Engineer: How does a binder cover a helical surface where greasy side chains lie right beside acidic ones? The target is the phage gp6-like head-tail connector protein from Intestinimonas butyriciproducens.

Target sequence: MDADKLARLKAYMHAEDEEDGLLCSLYEAAVTYLSGAGISDTPARASLYELAAFGLTLGYYDEMRRTDQDNPRVEENPALRRIINQLKLGEPGVL

Starting minibinder: SNPSSLSEEERRRIYIEIFAKVAENLRREFREAIKEGASPEELRRAYKNLKKAIKVLKRYLKS

A model of the two together, with the target as the first chain:
Amino acid sequence: MDADKLARLKAYMHAEDEEDGLLCSLYEAAVTYLSGAGISDTPARASLYELAAFGLTLGYYDEMRRTDQDNPRVEENPALRRIINQLKLGEPGVL
Amino acid sequence: SNPSSLSEEERRRIYIEIFAKVAENLRREFREAIKEGASPEELRRAYKNLKKAIKVLKRYLKS
Repeated sequence: MDADKLARLKAYMHAEDEEDGLLCSLYEAAVTYLSGAGISDTPARASLYELAAFGLTLGYYDEMRRTDQDNPRVEENPALRRIINQLKLGEPGVL
Repeated sequence: SNPSSLSEEERRRIYIEIFAKVAENLRREFREAIKEGASPEELRRAYKNLKKAIKVLKRYLKS
């Protein structure tokens, strides 16, 4: 994960420097998920892709925090789902 | 098509896959930290994060 992207992610999440390794690991998982869903990181969609990847990263971070606190409340993020769906519709061959 | 959230079963499957990947990434980072001579405090933090990811996995595997 490049340094500029990590700085933007930390700003997005309001995270501290001591969590860099955790954030990189969560972000890589988010990218893996998007790739498995058929979503590509392209220049034309870079901002929307980043918003989706950062949103997923935050969701995973919150899941870890809630589970660590034994707070099993589950919530969907419908805004993130809409963003991911937009990215899917922009892929070649998606109808 | 319906603008709806994922079913509970789909969410469960996705989160198992995600947190399996997160745990894999955190285990790799922990091994690299040992190799690079990270401080005991850094190693404890990295291990704690790995355990949290596994706890998420265990929760979804139980339900």

Analyst: With both kinds of chemistry. The binder's first helix lays Ile18, Phe19 and Val22 across target Leu26, Tyr33, Tyr60 and Met64, while its second offers positive charges to target Glu63, Asp68 and Asp70. All structures and binding effects here are computed estimates, not measurements.

Engineer: Is binding preserved in the R11T+N49G mutant?

Analyst: No, it's predicted to be greatly reduced. Binder Arg11, in the first helix, forms a salt bridge with target Glu76, and binder Asn49, in the second, rests on target Leu22. The mutant has no reliable placement, and the two mutations' effects can't be separated.

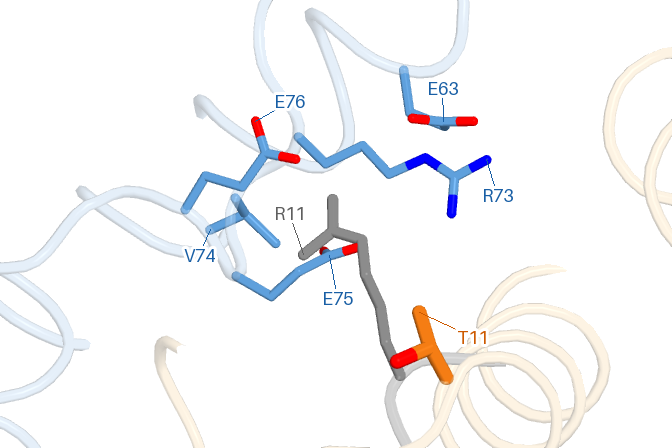
R11T near target Glu76, with the old side chain gray, the new one orange and target residues blue. The close-ups each come from a single predicted structure, whose polar contacts are dashed; a bond that most other predictions lack is treated as absent in the text.

Engineer: Is K55R an upgrade?

Analyst: No, a predicted downgrade. In the second helix, binder Lys55 hydrogen-bonds to the backbone of target Thr67 and pairs with target Asp70. Arginine gives up both bonds and pairs with target Asp68, which loses its bridge to binder Lys52. The two positive residues may be competing.

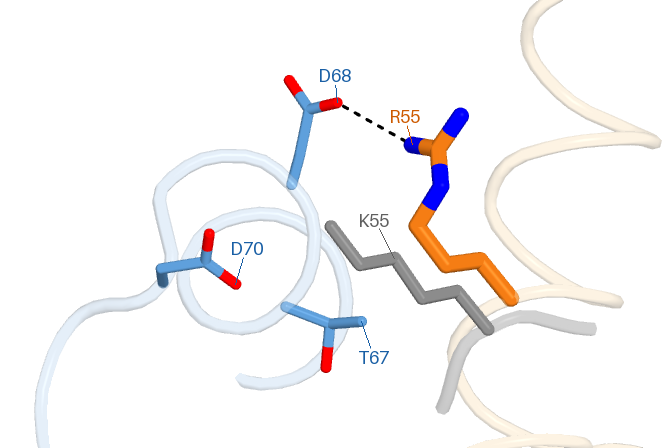
K55R beside target Thr67, Asp68 and Asp70.

Engineer: If we make R45K, do we lose affinity?

Analyst: No, predicted affinity is about the same. Arg45, in the binder's second helix, only grazes target Glu18, and lysine grazes target Glu19, so little seems at stake. The starting design remains the running best.

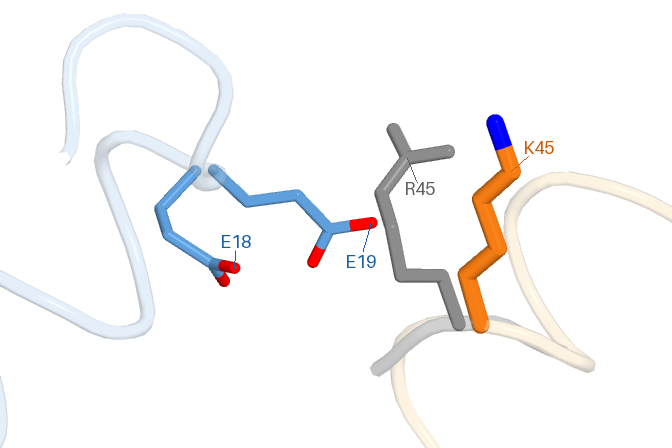
R45K near target Glu18 and Glu19.

Engineer: Would F19W be a gain or a loss for binding?

Analyst: A predicted gain. Like phenylalanine, tryptophan lies against target Tyr60, Glu63 and Met64, and its larger ring plausibly covers them better. Binder Lys21, Lys52 and Arg59 also pick up contacts with target Thr32, Met64 and Pro72, respectively. This mutant becomes the running best.

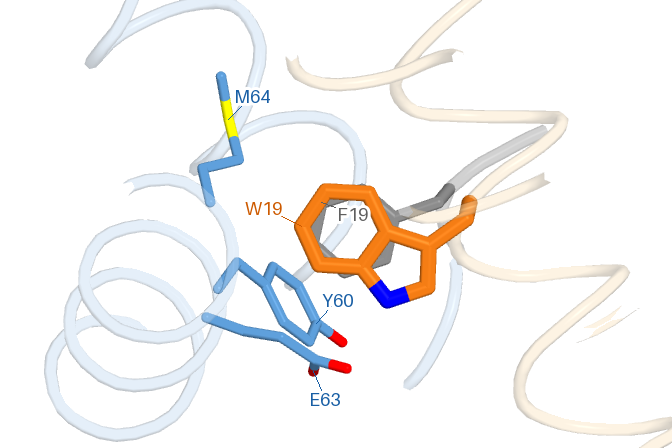
F19W against target Tyr60, Glu63 and Met64.

Engineer: Is the L26E+A53L mutant going to bind worse?

Analyst: Yes, far worse, as modelled. Binder Leu26 touches target Leu22 and Ser25, whereas glutamate keeps only the former, and binder Asn25 loses its hydrogen bond. In the second helix, binder Leu53 reaches target Leu22 and Met64, where alanine hardly touches the methionine. Charge beside a greasy patch may be the cost, but neither mutation is isolated.

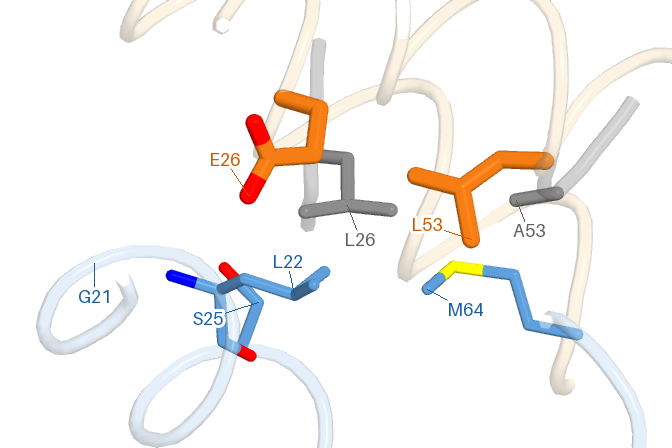
L26E+A53L with target Gly21, Leu22, Ser25 and Met64.

Engineer: Tighter or looser binding after K55H?

Analyst: Much looser, by prediction. Histidine only brushes target Thr67 and Asp68, losing lysine's hydrogen bond and its bridge to target Asp70. The binder shifts, and its Ile18 leaves target Tyr33. A short, mostly neutral ring probably lacks the necessary reach and charge.

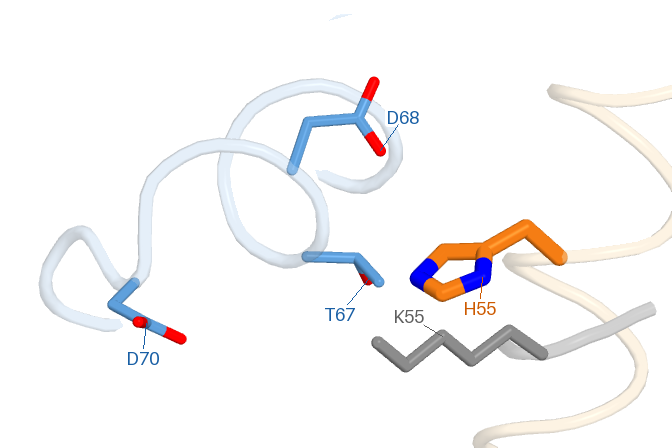
K55H beside target Thr67, Asp68 and Asp70.

Engineer: Does binding survive I18W?

Analyst: It's predicted to fall sharply. Binder Ile18 nestles against target Tyr33 and Tyr60, and with tryptophan no dependable bound arrangement emerges. The ring may be too bulky for that space.

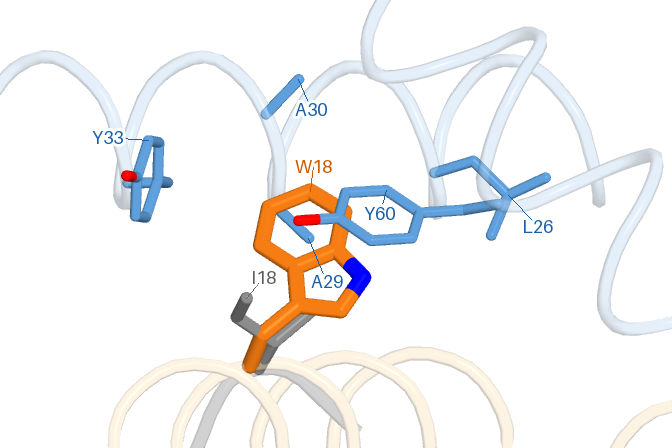
I18W among target Leu26, Ala29, Tyr33 and Tyr60.

Engineer: Is R59I an upgrade?

Analyst: No, a large predicted downgrade. Late in the second helix, binder Arg59 hydrogen-bonds to target Thr67 and leans on target Pro72. Isoleucine keeps only the proline contact, suggesting that arginine's charged, hydrogen-bonding tip matters in this acidic area.

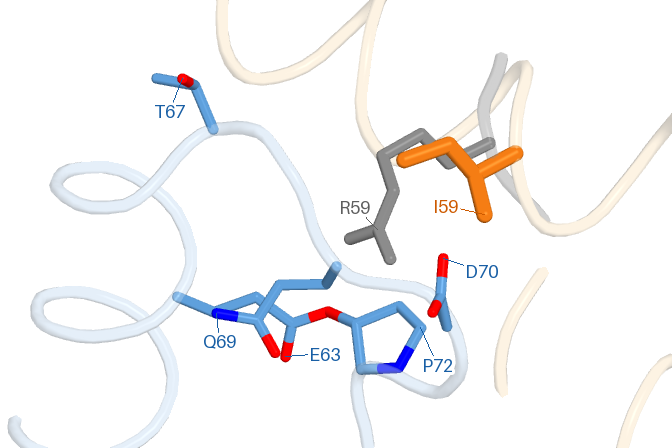
R59I near target Glu63, Thr67 and Pro72.

Engineer: If we make K52W, do we lose affinity?

Analyst: Yes, computed affinity falls steeply. Binder Lys52 lies along target Met64 and forms a salt bridge with target Asp68, suiting a boundary between grease and charge. Tryptophan can't form that bridge, and the mutant has no convincing placement.

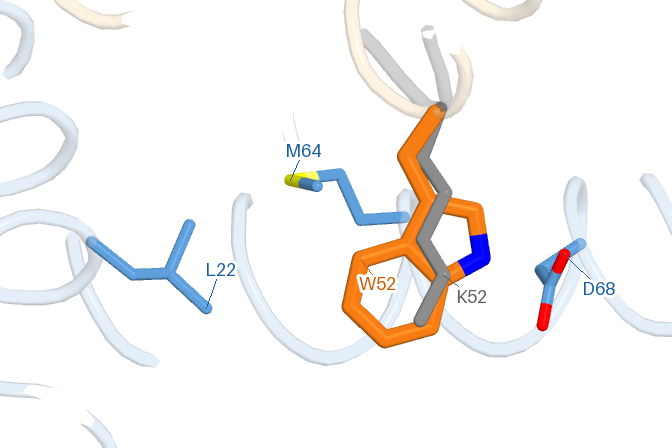
K52W with target Leu22, Met64 and Asp68.

Engineer: Would I18A be a gain or a loss?

Analyst: A heavy predicted loss, with the binder's position left uncertain. Alanine is probably too short to reach target Tyr33 and Tyr60 as isoleucine does. Together with I18W, this suggests a spot sensitive to size in both directions.

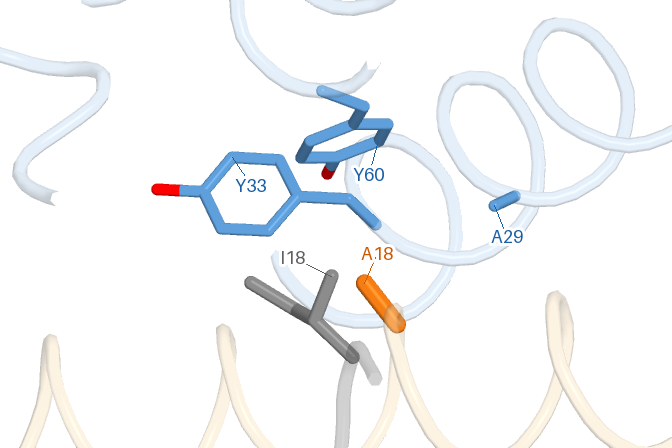
I18A near target Ala29, Tyr33 and Tyr60.

Engineer: Is N25F+E29M going to bind worse?

Analyst: Yes, it's expected to bind far worse. In the first helix, binder Asn25 hydrogen-bonds to the backbone of target Ser25, while binder Glu29 skims target Gly21 and Ser25. Phenylalanine's side chain can't make that bond, but with paired mutations and no trustworthy complex, the cause stays open.

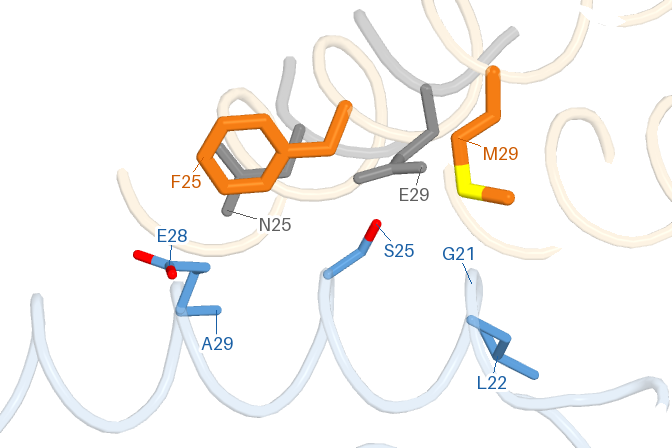
N25F+E29M along target Gly21, Leu22, Ser25 and Glu28.

Engineer: Tighter or looser after K52Y?

Analyst: Far looser in the prediction, with no clear bound position. Like tryptophan, tyrosine puts a rigid, neutral ring where flexible lysine spans target Met64 and Asp68. Lost charge, added bulk or both could explain it.

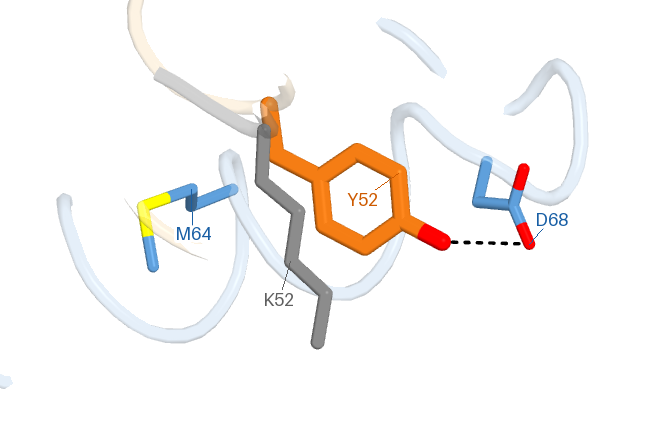
K52Y beside target Met64 and Asp68.

Engineer: Is binding preserved in the K21N+L43I mutant?

Analyst: Preserved and improved, as modelled. In the first helix, binder Lys21 touches target Ala29 and Thr32, and asparagine keeps just the threonine. Binder position 43, in the second helix, has no steady target contact either way. Binder Leu26 now reaches target Met64, which may help, though neither mutation can be credited alone. Both join F19W in the running best.

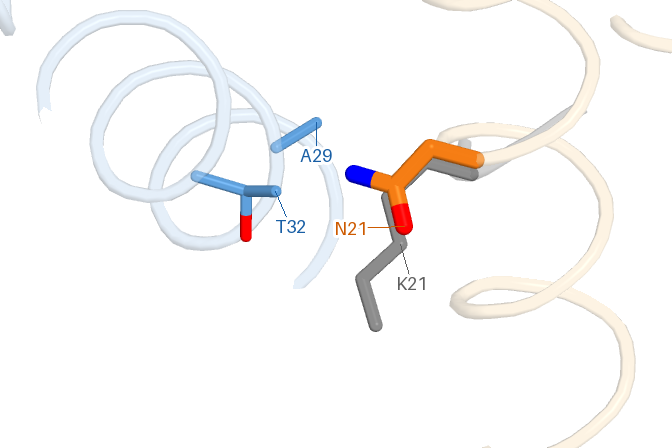
K21N near target Ala29 and Thr32.

Engineer: Is E29L an upgrade?

Analyst: No, a large computed downgrade. Either side chain at binder position 29 rests on target Gly21, so the local contact doesn't explain it. Farther off, binder Ile14 gains contact with target Tyr33, but binder Lys55 loses its bridge to target Asp70, and binder Lys52 and Val56 lose packing against target Asp68 and Met64. The harm may be indirect.

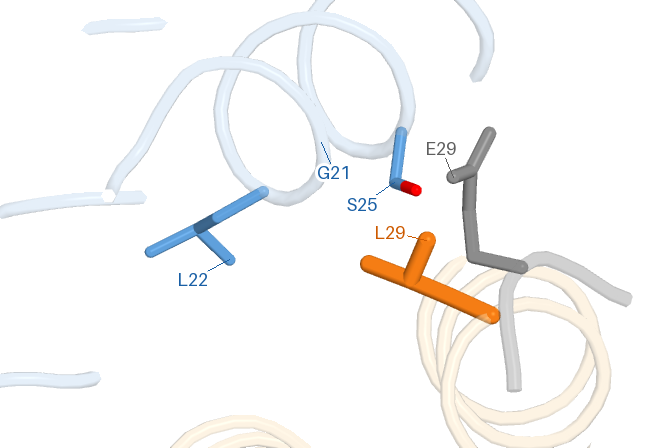
E29L with target Gly21, Leu22 and Ser25.

Engineer: Does I14Y cost us affinity?

Analyst: Yes, predicted affinity falls. Ile14, in the binder's first helix, scarcely meets target Tyr33, whereas tyrosine presses against it and adds a hydrogen bond. The contacts don't explain the loss, and show that an extra bond guarantees nothing.

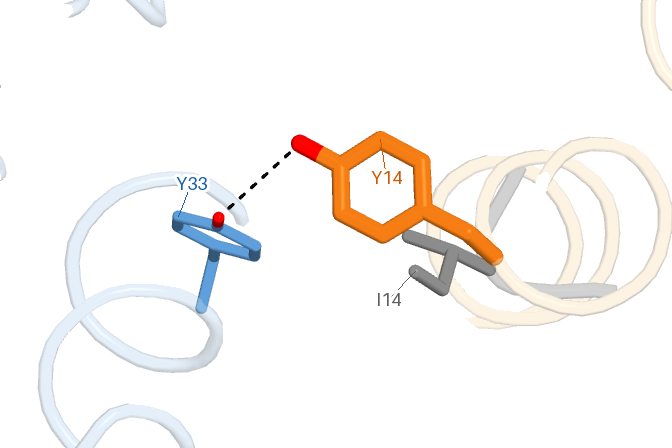
I14Y beside target Tyr33.

Engineer: Would going back with W19F be a gain or a loss?

Analyst: A predicted loss. Phenylalanine still meets target Tyr60, Glu63 and Met64, and binder Ile14 and Tyr15 gain contacts, but binder Leu26 parts from target Met64. The larger ring is thus favored in both backgrounds, plausibly for its fuller coverage.

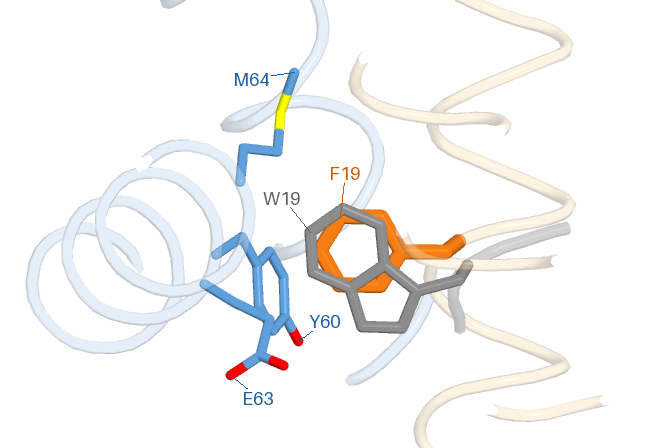
W19F against target Tyr60, Glu63 and Met64.

Engineer: Is R28K going to bind worse?

Analyst: No, about equally, by prediction. Binder Arg28, in the first helix, forms a salt bridge with target Glu28, while lysine makes no lasting contact. That bridge seems to contribute little, perhaps because water competes for it. The running best keeps arginine.

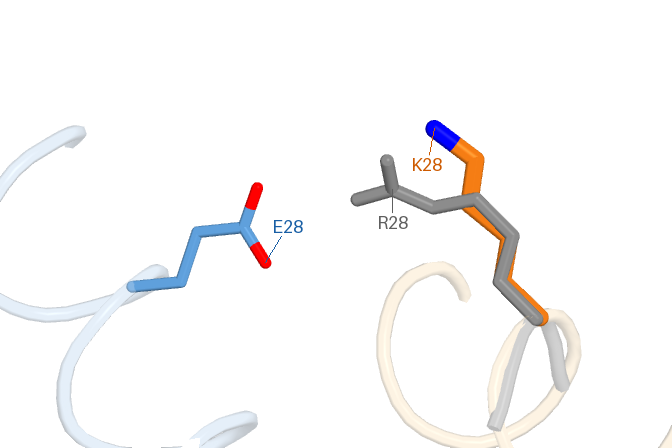
R28K near target Glu28.

Engineer: Which design comes out best overall?

Analyst: The one carrying F19W+K21N+L43I. It's predicted to bind far better than the start, with a confidently modelled interface.

Its sequence: SNPSSLSEEERRRIYIEIWANVAENLRREFREAIKEGASPEEIRRAYKNLKKAIKVLKRYLKS

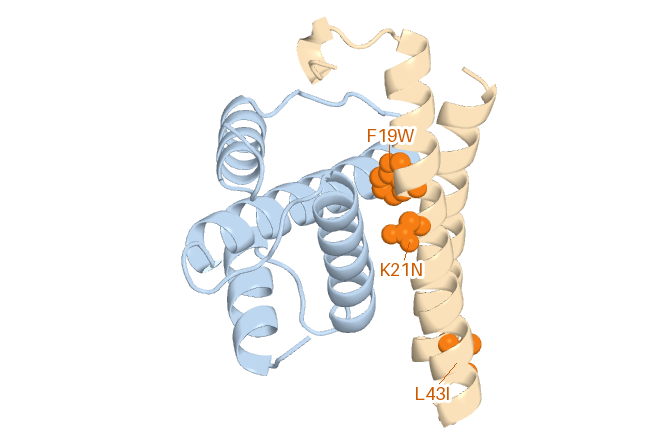
The whole final complex, with the target pale blue, the binder pale orange and the side chains changed by F19W+K21N+L43I as orange spheres.

Engineer: So what does this target want from a binder?

Analyst: The predictions favor closely fitted hydrophobic side chains on the first helix: a medium, branched Ile18 against target Tyr33 and Tyr60, and a broad Trp19 over target Tyr60, Glu63 and Met64. Binder Val22 and Leu26 extend that patch, and binder Asn25 adds a hydrogen bond to the target backbone.

On the second helix, they favor long, positive side chains: Lys52 for target Asp68, Lys55 for target Thr67 and Asp70, and Arg59 for target Glu63 and Thr67. Binder Asn21 and Ile43 are supported only as a pair, while positions 28 and 45 accept lysine or arginine.

They argue against a much larger or smaller residue at binder position 18, neutral replacements at 52, 55 or 59, and even arginine at 55. Tyrosine at 14 and leucine at 29 are disfavored too, so a promising or unchanged local contact should always be weighed against the whole interface.